Redesigning a nanobody against a Flavobacterium haem-binding protein

The target is a haem-binding domain-containing protein from Flavobacterium, possibly just one domain of it: MTRKLKKIALVFFLMFVAIQFYQPKQNVSSSFDIGKNFANNYKVPPKILNSLQKACYDCHSNTTKYLWYDYIQPARLFVESHIKNGKEELNFNEFATYSNRKQQSKLEAISREIKSGTMPLSSYTQLHQDAILDETQKQEIISWIEQTINKE

The starting nanobody is: QVQLVESGGGLVQAGGSLRLSCAASGSLLGLDSMGWYRQAPGKQRELVAVIDYAGGLEYADSVEGRSTISSDNAKNTVYLQLSSLKPEDTAVYYCNAKLPNLFRGDDYYDYWGQGTQVTVSS

Residues are numbered sequentially along each chain, without an antibody numbering scheme. At the outset, the nanobody's CDR1 loop lies along the target loop from Val28 to Phe32. CDR2 reaches the target's helical Leu49, Gln53 and Tyr57, while CDR3 meets its Tyr66, Trp68 and Tyr71. All structures and binding effects here are computed, and none has been checked by experiment.

Each variant is built on, and compared with, the best design so far, called the incumbent. Substituted residues always belong to the nanobody, and the partners they touch belong to the target.

What happens with tyrosine in place of Ala54 and tryptophan in place of Arg104? Ala54, in CDR2, packs against the target's Leu49, Gln53 and Tyr57, while Arg104, in CDR3, only grazes Tyr66. The variant is predicted to bind far more weakly. No reliable pose emerges. A ring may not fit where alanine's methyl group sits, though the tryptophan could also be responsible.

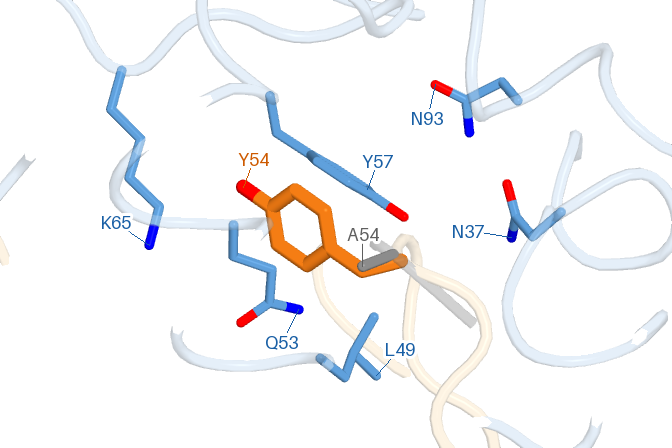
Tyrosine in place of Ala54 near target Leu49, Gln53 and Tyr57, with the old side chain gray, the new one orange and target residues blue. Throughout, dashed lines are the polar contacts of just the one model drawn; the text goes by what most predictions agree on, which may be fewer bonds.

How about phenylalanine in place of Leu28 and valine in place of Gly55? Leu28, in CDR1, rests on target Ser30, and the backbone of Gly55, in CDR2, hydrogen-bonds to Asn40. The predicted effect is negative. Val55 packs against Leu49, Gln53 and Tyr57, but the pose shifts, Phe28 finds no lasting partner, and CDR1 loses its backbone bonds to target Ser29. The new packing apparently cannot repay that loss.

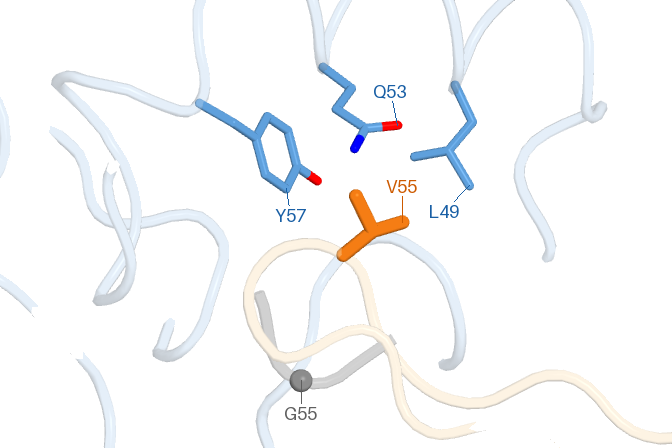
Valine in place of Gly55, with target Leu49, Gln53 and Tyr57.

What follows from isoleucine in place of Ser33 and tyrosine in place of Phe103? Ser33, in CDR1, brushes target Phe32. Phe103, in CDR3, packs against Trp68 and Tyr71 and shares a backbone hydrogen bond with Trp68. The pair is predicted to be very damaging. With no dependable pose, the cause is uncertain: the hydroxyl may be unwelcome among the aromatic rings, or isoleucine may crowd CDR1.

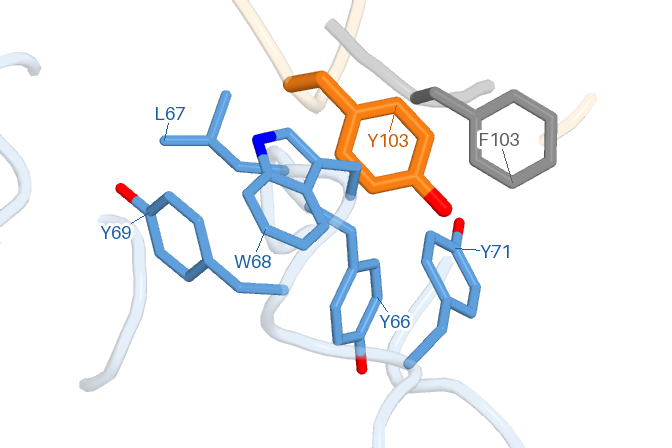
Tyrosine in place of Phe103, with target Leu67, Trp68 and Tyr71.

And glutamate in place of Gly55, with glycine in place of Tyr108? Gly55 has its backbone bond to target Asn40, and Tyr108, in CDR3, lightly touches Lys65. Predicted binding is much weaker. The complex cannot be modeled convincingly. Position 55 may have little room for a side chain, as the valine variant also suggests, and losing the tyrosine could loosen CDR3.

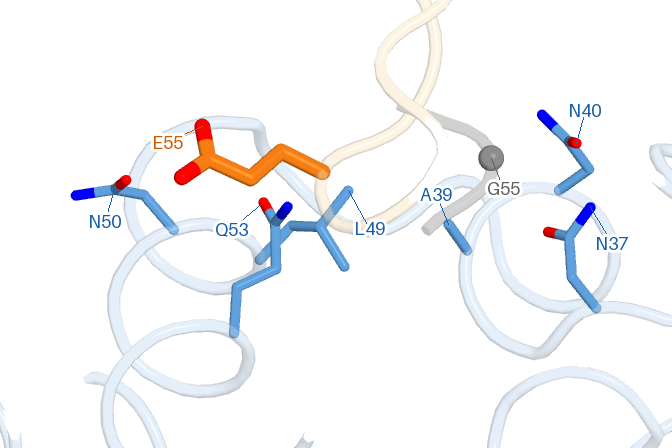
Glutamate in place of Gly55, with target Asn40, Leu49 and Gln53.

What does phenylalanine in place of Leu28 do alongside proline in place of Ile51? Leu28 contacts target Ser30, and Ile51, in CDR2, packs against Phe32 and Ile34. The predicted effect is strongly negative. No credible pose remains. Since the earlier Phe28 variant kept one, suspicion falls on proline, which lacks a backbone NH and could distort the strand supporting this hydrophobic contact.

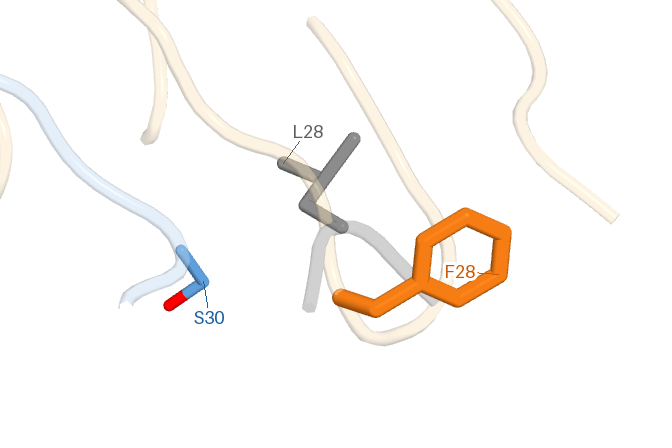
Phenylalanine in place of Leu28, with target Ser30.

What comes of isoleucine in place of Leu31 and leucine in place of Met34? Both original residues, in CDR1, pack against target Phe32, and Leu31 also bonds to the Ser29 backbone. This variant is predicted to bind more tightly and becomes the incumbent. Both new side chains stay on Phe32. Ile31 adds packing on Ser30, though its Ser29 bond is gone, and the nanobody's Gly30 gains a backbone bond to Lys65. The reshaped hydrophobic pair probably fits the ring better, but neither substitution can be credited alone.

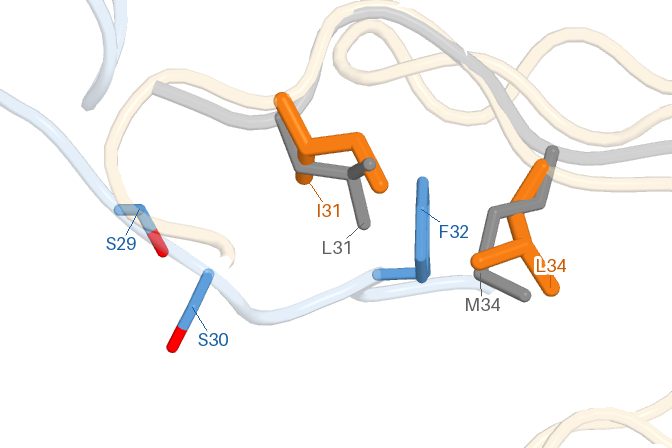
Isoleucine in place of Leu31 and leucine in place of Met34, with target Ser29, Ser30 and Phe32.

What if there is arginine in place of both Leu29 and Leu102? Leu29, in CDR1, packs against target Val28 and Ser29, while Leu102, in CDR3, now has no regular partner. The substitutions are predicted to be tolerated, with no clear gain, so the incumbent stays. Arg29 keeps the Val28 contact, and Arg102 bonds to Tyr71 and the Trp68 backbone. The nanobody's Phe103 and Gly105 lose their backbone bonds to Trp68 and Tyr66, so gains and losses seem to cancel.

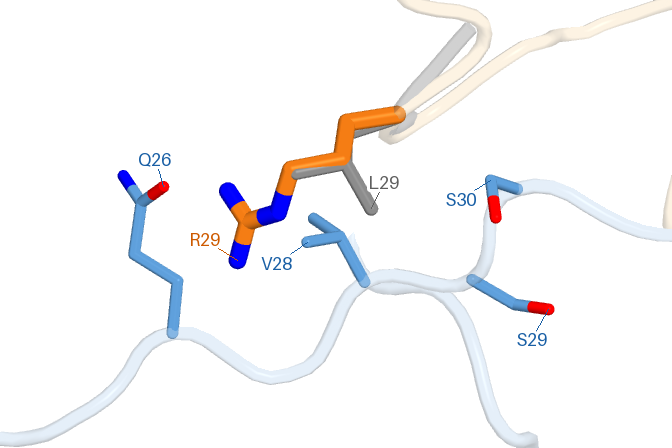
Arginine in place of Leu29, with target Gln26, Val28 and Ser29.

How does threonine in place of Leu28 fare with phenylalanine in place of Asp52? Leu28 now only skims target Ser29 and Ser30, and Asp52, in CDR2, hydrogen-bonds to Gln53. The combination is predicted to be harmful. Thr28 and Phe52 scarcely reach the target, and both the Gln53 bond and the salt bridge from nanobody Asp32 to target Lys65 disappear. The ring may be too bulky here, offering little in return.

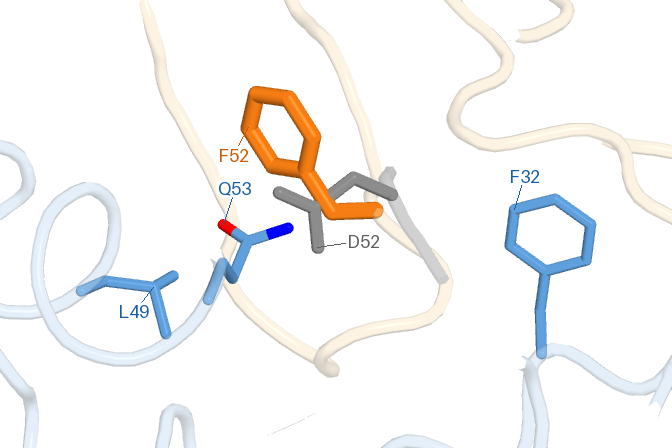
Phenylalanine in place of Asp52, with target Phe32, Leu49 and Gln53.

What about asparagine in place of Gly30 and glutamate in place of Ile31? The Gly30 backbone bonds to target Ser29 and Lys65, while Ile31 packs against Ser30 and Phe32. The variant is predicted to bind much more weakly. It yields no trustworthy pose. A charge against Phe32 is probably costly, and the loop may need glycine's flexibility.

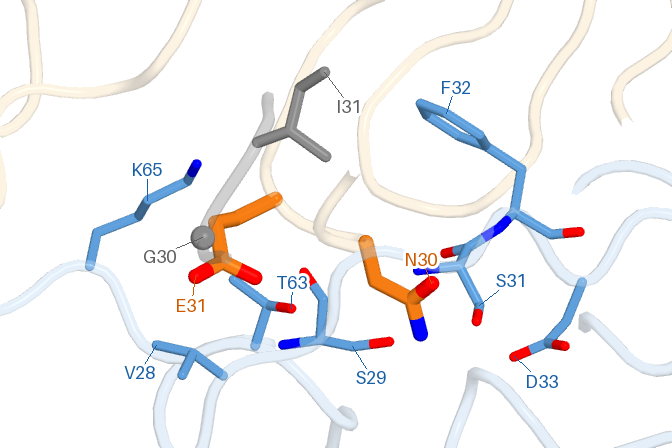
Asparagine in place of Gly30 and glutamate in place of Ile31, with target Ser29, Phe32 and Lys65.

What is the effect of phenylalanine in place of both Leu29 and Leu102? Leu29 lies on target Val28 and Ser29, and Leu102 makes no consistent contact. The change is predicted to be damaging. Phe29 packs against Gln26 and Val28, and Phe102 against Leu67, Trp68 and Tyr71, taking over the Trp68 backbone bond from Phe103. Gly30 also loses its bond to target Lys65. The rings may disturb existing contacts more than they add.

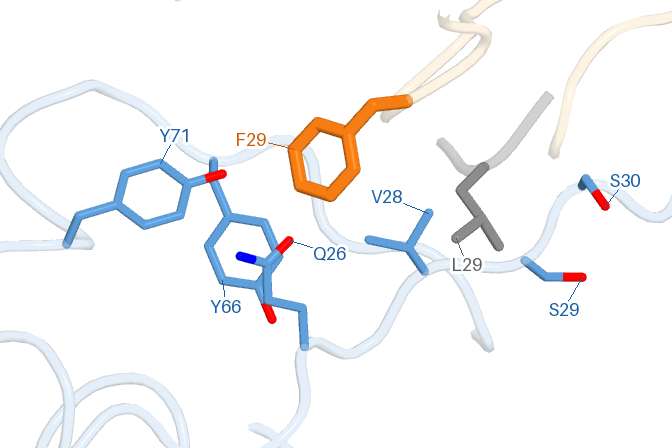
Phenylalanine in place of Leu29, with target Gln26, Val28 and Ser29.

How does arginine in place of Leu29 combine with threonine in place of Asp52? The leucine contacts target Val28 and Ser29, and the aspartate bonds to Gln53. The predicted effect is positive, and both substitutions enter the incumbent. Arg29 packs against Val28 and hydrogen-bonds to Gln26. Thr52 barely reaches the target, but neighboring Tyr53 gains a bond to Ser29 and packing on Phe32, although the Asp32 salt bridge to target Lys65 is lost. A small neutral residue at 52 may let CDR2 settle where phenylalanine did not, though the arginine may share the credit.

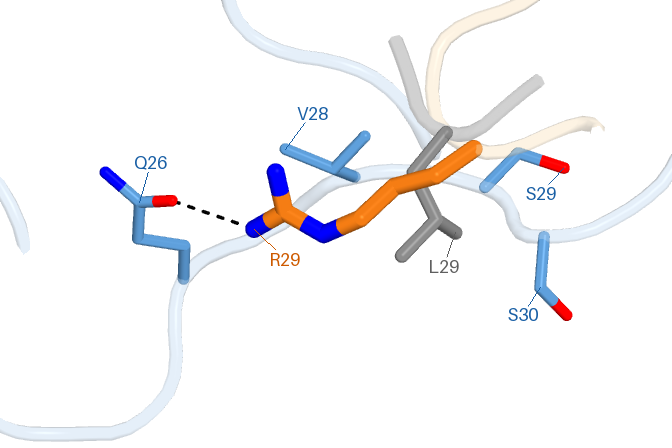
Arginine in place of Leu29, with target Gln26, Val28, Ser29 and Ser30.

What results from arginine in place of Leu102 and histidine in place of Arg104? Leu102 grazes target Tyr71, and Arg104 has no stable partner. The pair is predicted to be severely harmful. Arg102 again bonds to Trp68 and Tyr71, His104 stays unengaged, and the nanobody's framework Asn76 loses a backbone bond to Phe32. These contacts do not explain so large a drop.

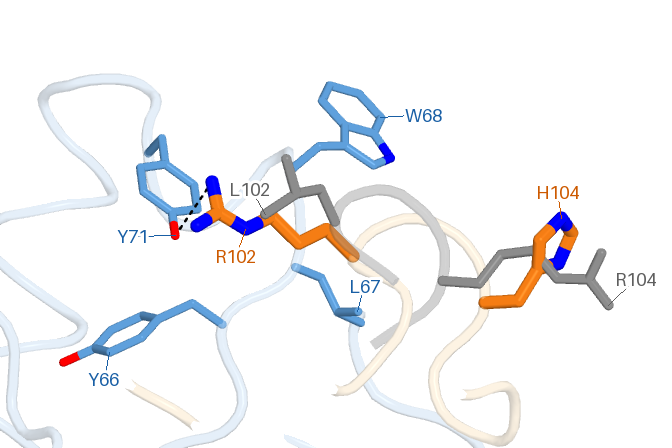
Arginine in place of Leu102 and histidine in place of Arg104, with target Tyr66, Trp68 and Tyr71.

And arginine in place of Lys98, with histidine in place of Arg104? Neither CDR3 residue holds on to the target. The substitutions are predicted to be harmless, with no real benefit, and are not carried forward. The replacements stay out of contact too, suggesting that histidine alone does not account for the previous drop.

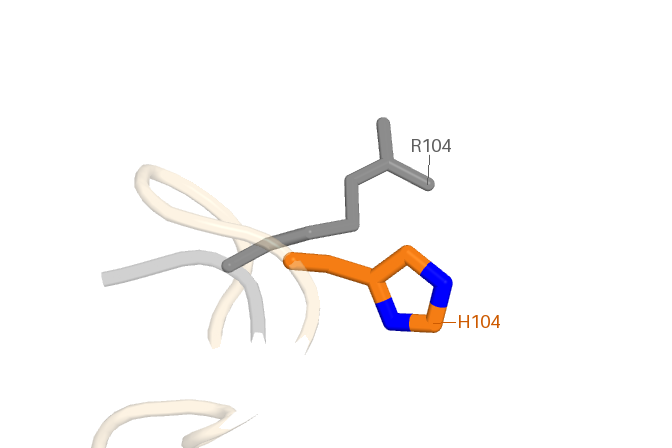
Histidine in place of Arg104, with no target residue near enough to draw.

What happens with glycine in place of Asn101 and arginine in place of Leu102? Asn101, in CDR3, has no steady partner, and Leu102 just brushes target Tyr71. The variant is predicted to be advantageous and takes over as incumbent. The new residues themselves hardly touch the target. Instead, the nanobody's Arg104 forms a salt bridge with Asp58 and bonds to the Lys65 backbone, and Asp32 regains its salt bridge to Lys65. Glycine may let CDR3 bend into a better position, which would fit the lack of gain in earlier Arg102 variants, although it is never tested alone.

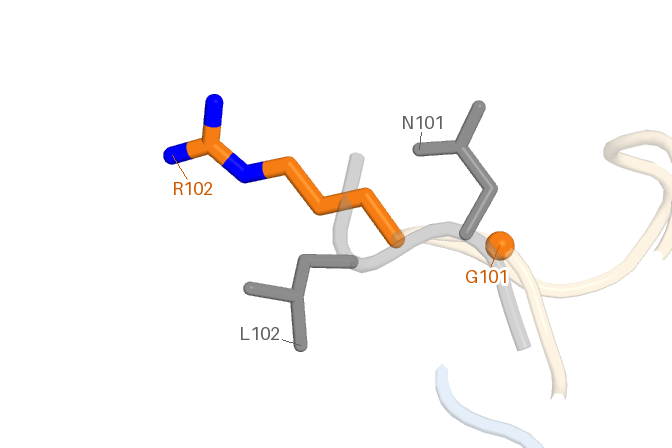
Glycine in place of Asn101 and arginine in place of Leu102, with no target residue near enough to draw.

What about methionine in place of Ser33 and valine in place of Ile51? Ser33 skims target Phe32, and Ile51 packs against Phe32 and Ile34. This variant is predicted to bind more weakly. The replacements keep those contacts, but the nanobody's Tyr53 leaves target Ser29 and Ile34 for Lys65 and Asn93. A shorter side chain at 51 or a longer one at 33 may unsettle the tyrosine.

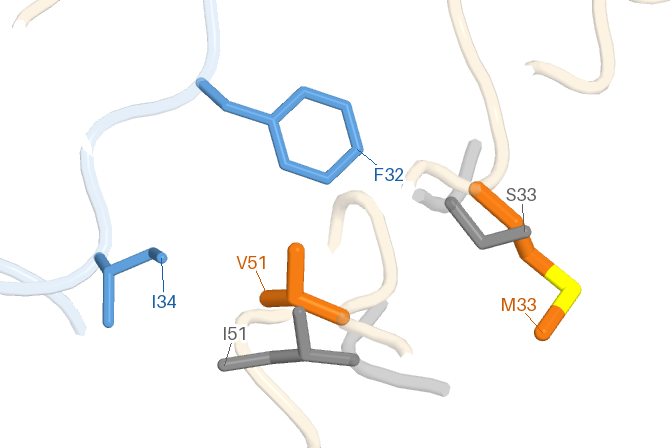
Methionine in place of Ser33 and valine in place of Ile51, with target Phe32 and Ile34.

The best design overall carries Arg29, Ile31, Leu34, Thr52, Gly101 and Arg102, and is predicted to bind far more tightly than the start, with a confidently modeled interface: QVQLVESGGGLVQAGGSLRLSCAASGSLRGIDSLGWYRQAPGKQRELVAVITYAGGLEYADSVEGRSTISSDNAKNTVYLQLSSLKPEDTAVYYCNAKLPGRFRGDDYYDYWGQGTQVTVSS

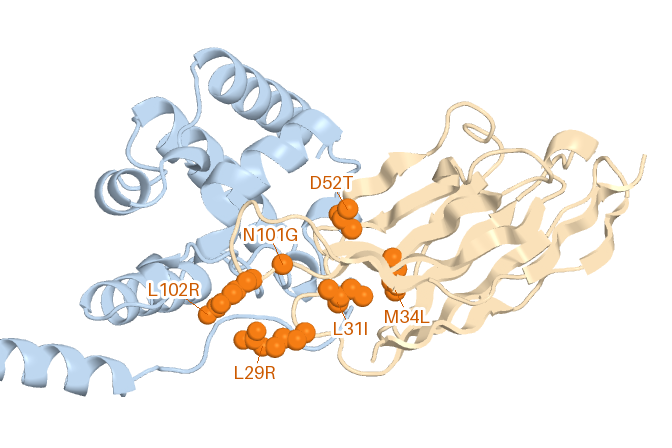
The final complex, with the target pale blue, the nanobody pale orange and side chains that differ from the start as orange spheres.

So what does this target want from a binder? The predictions favor hydrophobic side chains around its Phe32, supplied by nanobody Ile31, Leu34, Ile51 and framework Val78, with Tyr53 spanning target Ser29, Phe32 and Ile34. They favor glycine at 30, bonded to the target's Ser29 backbone, arginine at 29 reaching Gln26, and small residues at 52, 54 and 55. In CDR3 they favor Phe103 against target Trp68 and Tyr71, and the Gly101 and Arg102 pair, with which Arg104 reaches the target's Asp58 and Asp130. Nanobody Asp32 complements target Lys65.

Because substitutions come in pairs, the warnings are tentative. The predictions disfavor charge at 31, proline or a shorter side chain at 51, added bulk at 33, 52, 54 or 55, and new contacts gained at the expense of the backbone bonds along the target's loops.